The target, a DUF4176 domain-containing protein, poses a mixed chemical problem. Its site combines a strand edge, whose backbone offers hydrogen bonds, with aromatic and aliphatic surfaces interspersed with lysines and glutamates. A binder has to cover the greasy parts without leaving polar groups buried and unpaired. All structures and outcomes described here come from computation, and none has been measured in the laboratory.

Target sequence: MNVLPIGSVVRLKNGDVKLMILNRAPLYNKNGIIGYFDYSACIYPTGKVEEQVYFFNHENIEEIYFEGYIDEEEELFQKQYQLKMKDIPYERFKIEVSVK

Starting minibinder, 71 residues: MLRLLKVIKFRVGDWYVEITVPEDEDEDDPNLSYEVNIYNPKGLLWSQAVGKDSVEKVKKDIRKLVKEWLQ

The predicted pose of the binder on its target:
Amino acid sequence: MNVLPIGSVVRLKNGDVKLMILNRAPLYNKNGIIGYFDYSACIYPTGKVEEQVYFFNHENIEEIYFEGYIDEEEELFQKQYQLKMKDIPYERFKIEVSVK
Amino acid sequence: MLRLLKVIKFRVGDWYVEITVPEDEDEDDPNLSYEVNIYNPKGLLWSQAVGKDSVEKVKKDIRKLVKEWLQ
């Protein structure tokens, strides 16, 4: 499965804010346990303001407004990503949906 | 007053590591906010890590990550 390129603009399920993807497979240290998400992103169009970054997975995306720039370098990144993700030693975190 | 950041740099094999933390906070604090960028000499940025932990623990975790996954 291909991941979205950086610069892609998306919106999450149950959210109205547009987000621009910054990283693929970012790591997150949750109380001493290292895991990853599929993406990290900043708010579109304002960008990364200080440390304001959002973490989520591909299944959390409701709409893709724009796919980022893809050239030979991005295609090579995609291939390296697929190879490295086969043996990643960390779990993929999930965003829990709370219904109360 | 602007909050100054400190960048701690080191290498693991062919990978460069930069840990960014607030300059005015205790590096030994297990609740220290940090950001890490890990990249190859050819400029490929592979991973970003964020969280809260002491610098000593972050260094250990990153060395293990590079050895077991990136190399």

In the starting model, the binder's fourth strand pairs with the target's backbone at L27 and N29, while the binder's helix and the loop before that strand reach the region from target Q80 to Y90. Each design is made from, and compared with, the best one so far, called the baseline.

The first design carries Q48V in the binder's fourth strand, where the glutamine rests against target N23 and shares a backbone hydrogen bond with target L27. Against the baseline, Q48V is predicted to be worse, and it is dropped. No reliable bound pose emerges. Valine generally suits strands, so the likelier trouble is that a short, branched side chain covers target N23 poorly.

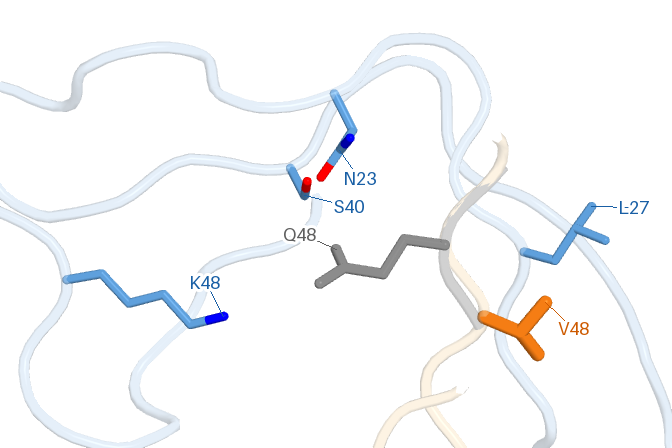
Q48V beside target N23, L27, S40 and K48, with the old side chain in gray, the new one in orange and target residues in blue. Here and below, any dashes link polar atoms that lie close in one sampled model; some don't hold up in repeat predictions, and the text doesn't count them.

The next design pairs Q48N with W69F. Binder Q48 has the contacts just described, and W69, in the helix, lies against target K84, I88 and P89 and hydrogen-bonds to the K84 backbone. With both mutations, the modelled complex seems far more loosely bound. Its pose is too uncertain to read. Asparagine shortens the reach at 48 and phenylalanine lacks the indole NH, and either loss could matter.

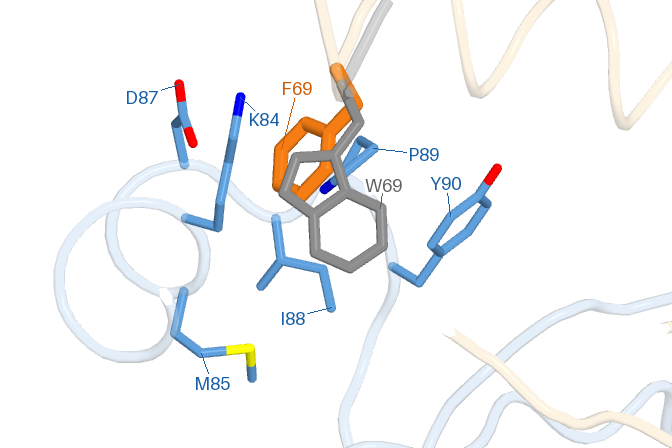
W69F, laid onto the earlier design's pose, near target K84, I88, P89 and Y90.

E35S, A49F and V50D come together. Binder E35, in the third strand, forms a salt bridge with target K48. In the fourth strand, A49 touches target L27, and V50 pairs its backbone with target L27 and N29 while its side chain meets target Y28 and F55. With these applied, binding is predicted to be reduced. The model gives no dependable pose, but a carboxylate facing aromatic rings, a lost salt bridge and crowding at 49 are all plausible costs.

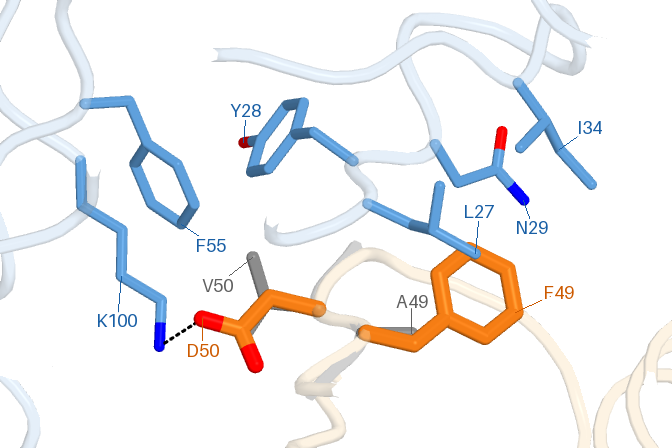
V50D and A49F, with target L27, Y28, N29, I34 and F55.

Another design combines Y34N, E35Q and W69L. Binder Y34, in the third strand, hydrogen-bonds to target N29, E35 pairs with target K48, and W69 covers target K84, I88 and P89. This set is computed to be far worse than the baseline. The binder cannot be placed with confidence. Two large aromatics shrink and a charge disappears at once, so the blame cannot be divided.

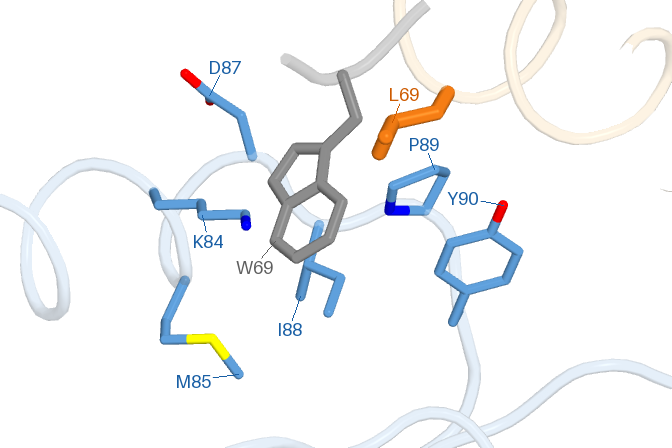
W69L, with target K84, I88, P89 and Y90.

E35T, L44F and V50A alter the partner of target K48, a loop leucine that leans on target Q80, and the valine against target Y28 and F55. With these three, the complex seems more loosely bound in the model. The new contacts are uncertain. Threonine cannot keep the salt bridge and alanine offers the aromatics less surface, which may outweigh whatever the added ring does.

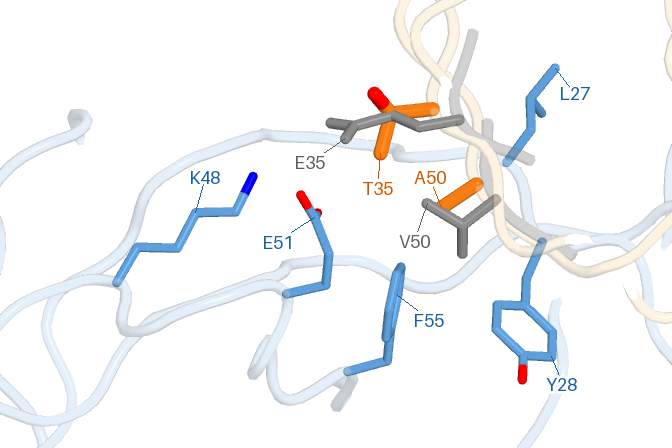
V50A and E35T, with target L27, Y28, K48, E51 and F55.

S47G changes the binder's loop just before the fourth strand, where serine only grazes target A25 and L27. With S47G applied, predicted binding is greatly reduced, and the starting design remains the baseline. No trustworthy pose results. Since serine offers so little contact, a reasonable inference is that glycine makes the entry to the pairing strand too flexible.

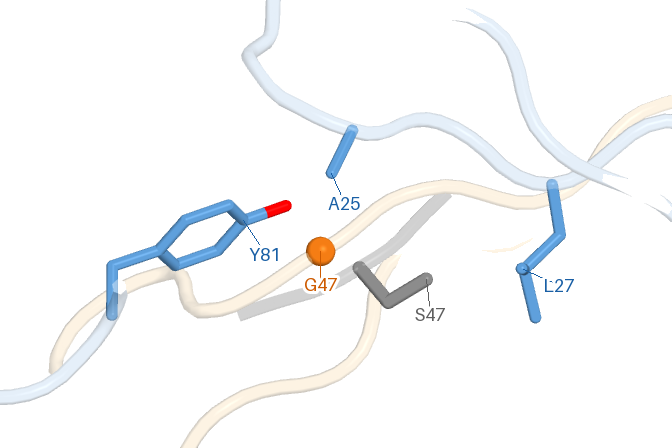
S47G, with target A25, L27 and Y81.

S47P replaces the same serine, with its light touch on target A25 and L27. Compared with the baseline, it is predicted to be better, and it is carried forward. Proline itself only brushes target L27, so contacts do not explain the gain. Its ring restricts the backbone, and the opposite results for glycine and proline suggest that this position benefits from being held in shape before binding.

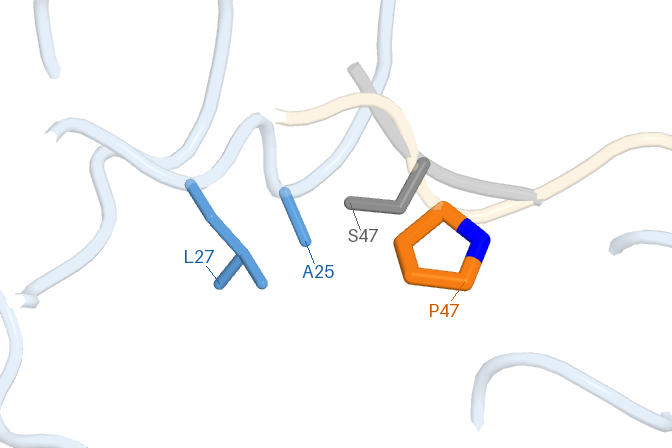
S47P, with target A25 and L27.

On this baseline come E35Q, Q48F and D53I. Binder E35 pairs with target K48, Q48 contacts target N23 and L27, and D53, in a loop, hydrogen-bonds to target N29. With the three mutations, the modelled complex seems much more loosely bound, so none is kept. The pose is unresolved. Removing two acidic groups with polar partners is a plausible cause, though the phenylalanine's share is unknown.

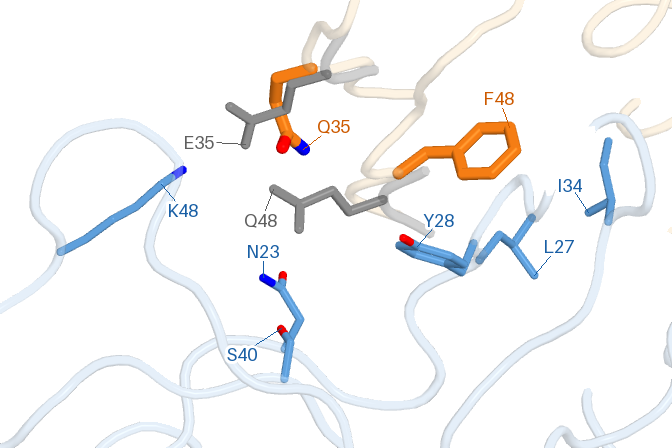
Q48F and E35Q, laid onto the earlier design's pose, near target N23, L27, Y28 and K48.

The next design carries S33F, V50F and L70E. Binder S33, in the third strand, just reaches target E51, V50 sits against target Y28 and F55, and L70, in the helix, hydrogen-bonds through its backbone to target K84. With these applied, binding is expected to fall sharply, and the baseline stands. There is no reliable pose to inspect. Phenylalanine may be too bulky at 50 or unsuitable at 33, and the glutamate's effect cannot be separated.

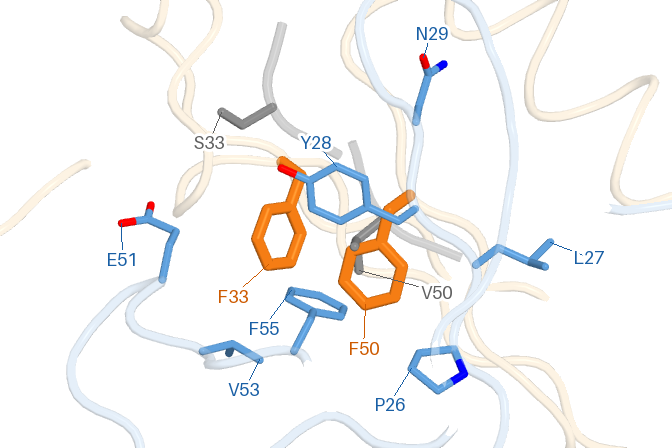
V50F and S33F, with target L27, Y28, N29, E51 and F55.

D26E and Q48Y change a binder loop residue with no lasting target contact and the glutamine against target N23 and L27. The pair is predicted to improve on the baseline, and both are carried forward. Binder E26 still has no steady partner, while Y48 keeps the packing against target N23 and the backbone bond to target L27. Tyrosine's broad ring and polar tip may suit this partly polar spot. Its location makes it the likelier contributor, but the two mutations are not tested apart.

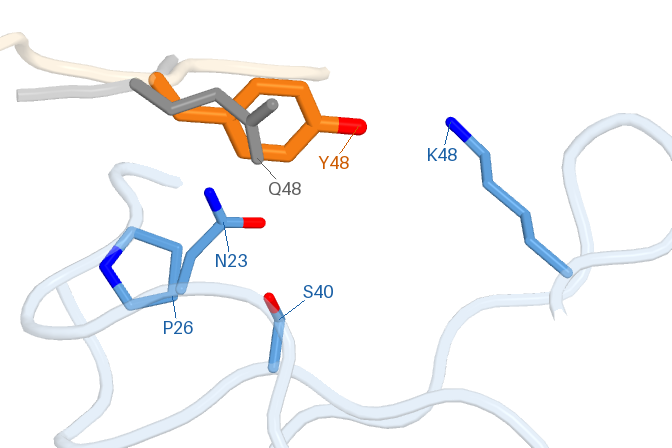
Q48Y, with target N23, P26, S40 and K48.

W15Y, Y48F and E56K follow. Binder W15, in the second strand, and E56, in the helix, make no persistent target contact, whereas Y48 meets target N23 and L27. With these mutations, the computed complex seems more loosely bound, and they are set aside. Binder F48 keeps both of the tyrosine's contacts, so the interface offers no clear explanation. The missing hydroxyl could matter, as could changes to the binder's own packing or charge.

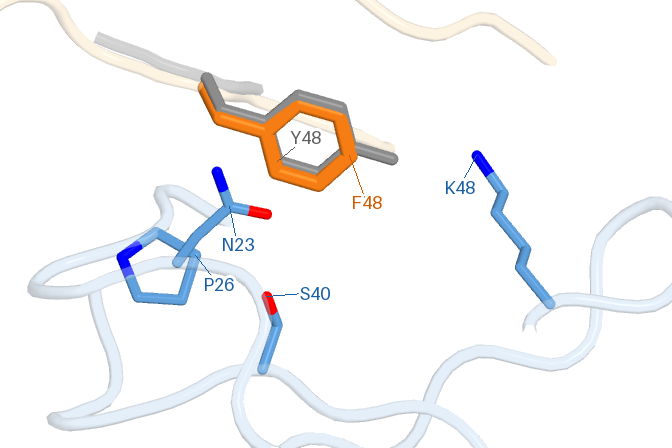
Y48F, with target N23, P26, S40 and K48.

The next design combines S33E, L45F and L65I. In the current baseline, binder S33 has no steady target contact, L45 in the loop lies against target F77 and K84, and L65 in the helix touches target Y90. With these applied, predicted binding is enhanced, and all three join the baseline.

Binder F45 now meets target Y81 as well as F77 and K84, and its backbone hydrogen-bonds to target Q80. Binder I65 touches target L27 along with Y90. Binder W69 also gains target L27, although its own backbone loses a hydrogen bond to target K84. Fuller hydrophobic packing is a plausible reason for the gain, but no single mutation can be credited. Binder E33 ends up close to target E51, a pairing of like charges that would ordinarily be a cost.

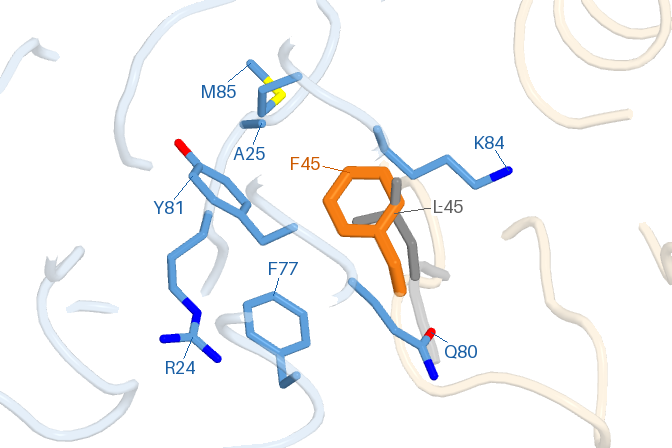
L45F, with target F77, Q80, Y81 and K84.

E33F alone replaces that glutamate beside target E51. Against the baseline, it is predicted to be far worse. The phenylalanine scarcely reaches target E51, and the binder shifts. Binder Y34 loses its hydrogen bond to target N29, and Y48 loses target N23 and L27. Binder P47 takes over those two contacts and also touches target P26, which suggests that the strand pairing has slipped. Relieving an apparent repulsion is therefore no guarantee of a gain. A small or polar residue here may favor the original alignment, though the contacts do not show why glutamate is tolerated.

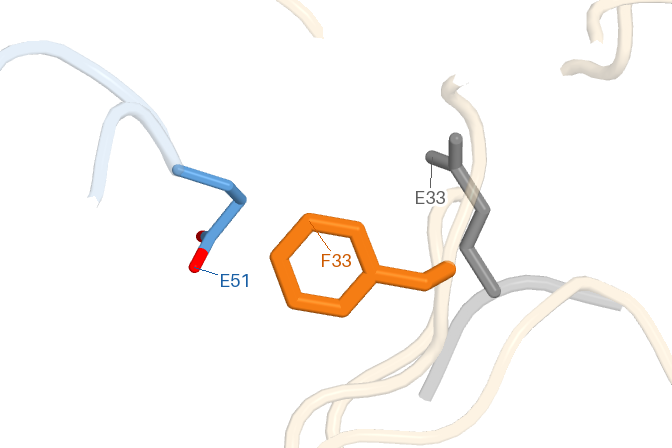
E33F, with target E51.

E33K, F45L and L70F change the acid near target E51, the ring against target F77, Y81 and K84, and the leucine whose backbone bonds to target K84. With this set, the modelled complex seems far more loosely bound. Binder K33 hydrogen-bonds to and rests on target Y28, F70 leans on target K84, and L45 has no stable contact. The pose moves, bringing binder W46 onto target A25 and L27, while Y34 and Y48 lose their partners as before. The new contacts apparently fail to repay those losses, and the lysine forms no salt bridge with target E51.

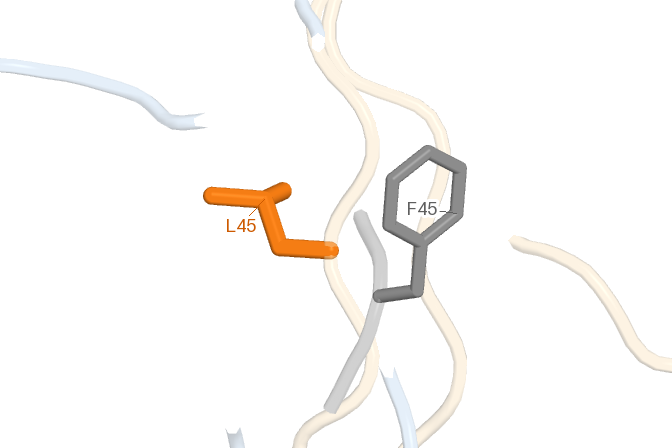
F45L, with the old binder laid onto the new pose and no target residue near enough to be drawn.

E33I and V50A replace the same glutamate near target E51 and the valine against target Y28 and F55. With both applied, binding is predicted to be greatly reduced. Binder I33 finds no steady partner, and A50 loses its backbone pairing and only skims target N29. In the shifted pose, binder W46 meets target A25 and P47 meets target N23 and P26, while Y34 and Y48 again lose their contacts. All three designs that replace E33 shift similarly, which points toward that position, although the smaller side chain at 50 may contribute.

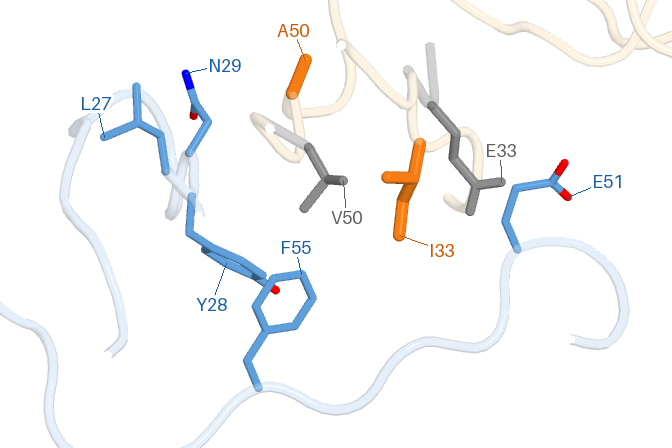
V50A and E33I, with target L27, Y28, N29, E51 and F55.

Y48N, V50A and W69F shorten three binder side chains: Y48 against target N23, V50 against target Y28 and F55, and W69 against target L27, K84, I88 and P89. The design is computed to be worse than the baseline and is not kept. The backbone pairing survives, and binder N48 still touches target N23, but A50 keeps target Y28 without F55. Binder F69 gains target Y90 while losing target L27 and the hydrogen bond to the K84 backbone, and binder I65 loses target Y90. Strand pairing seems unable to make up for thinner side-chain contact.

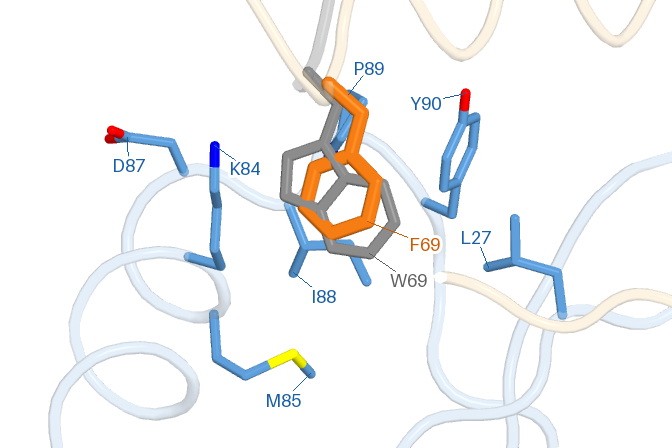
W69F, with target L27, K84, I88, P89 and Y90.

The best design overall carries D26E, S33E, L45F, S47P, Q48Y and L65I. It is predicted to be far better than the starting design, and its interface is modelled with confidence.

Final sequence: MLRLLKVIKFRVGDWYVEITVPEDEEEDDPNLEYEVNIYNPKGLFWPYAVGKDSVEKVKKDIRKIVKEWLQ

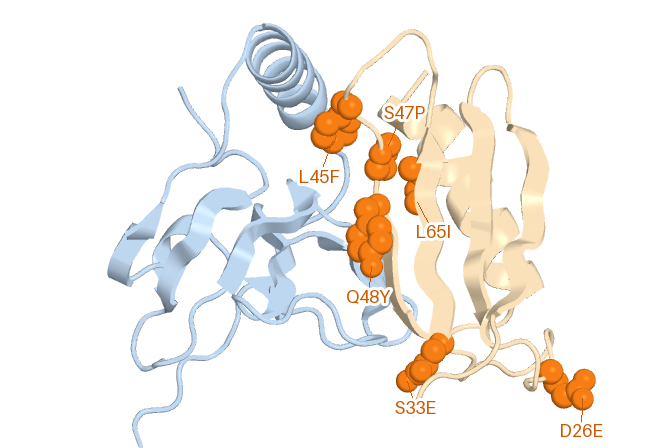
The whole final complex, with the target in pale blue, the binder in pale orange and the side chains that differ from the start as orange spheres.

The predictions favor a binder whose positions 48 and 50 pair by backbone with target L27 and N29, preceded by a rigid proline at 47, the one gain traced to a single mutation. Along that strand, they favor tyrosine at 48 against target N23, alanine at 49 against target L27, and valine at 50 against target Y28 and F55. Hydrophobic cover extends the interface: binder L44 and F45 lie on the target helix around F77, and I65 and W69 span target L27 and I88 to Y90, with the tryptophan also hydrogen-bonding to the backbone of target K84.

The favored polar contacts are binder Y34 and D53 with target N29, E35 with target K48, and the L70 backbone with target K84. In the final model, binder R3 also forms a salt bridge with target E51, which may ease the closeness of binder E33, and the M1 backbone bonds to target E50. Single mutations argue against glycine at binder position 47, valine at 48 and phenylalanine at 33. Combined mutations argue, less directly, against other replacements for E33, a smaller, bulkier or charged residue at 50, a smaller one at 69, and removal of the acid at 35.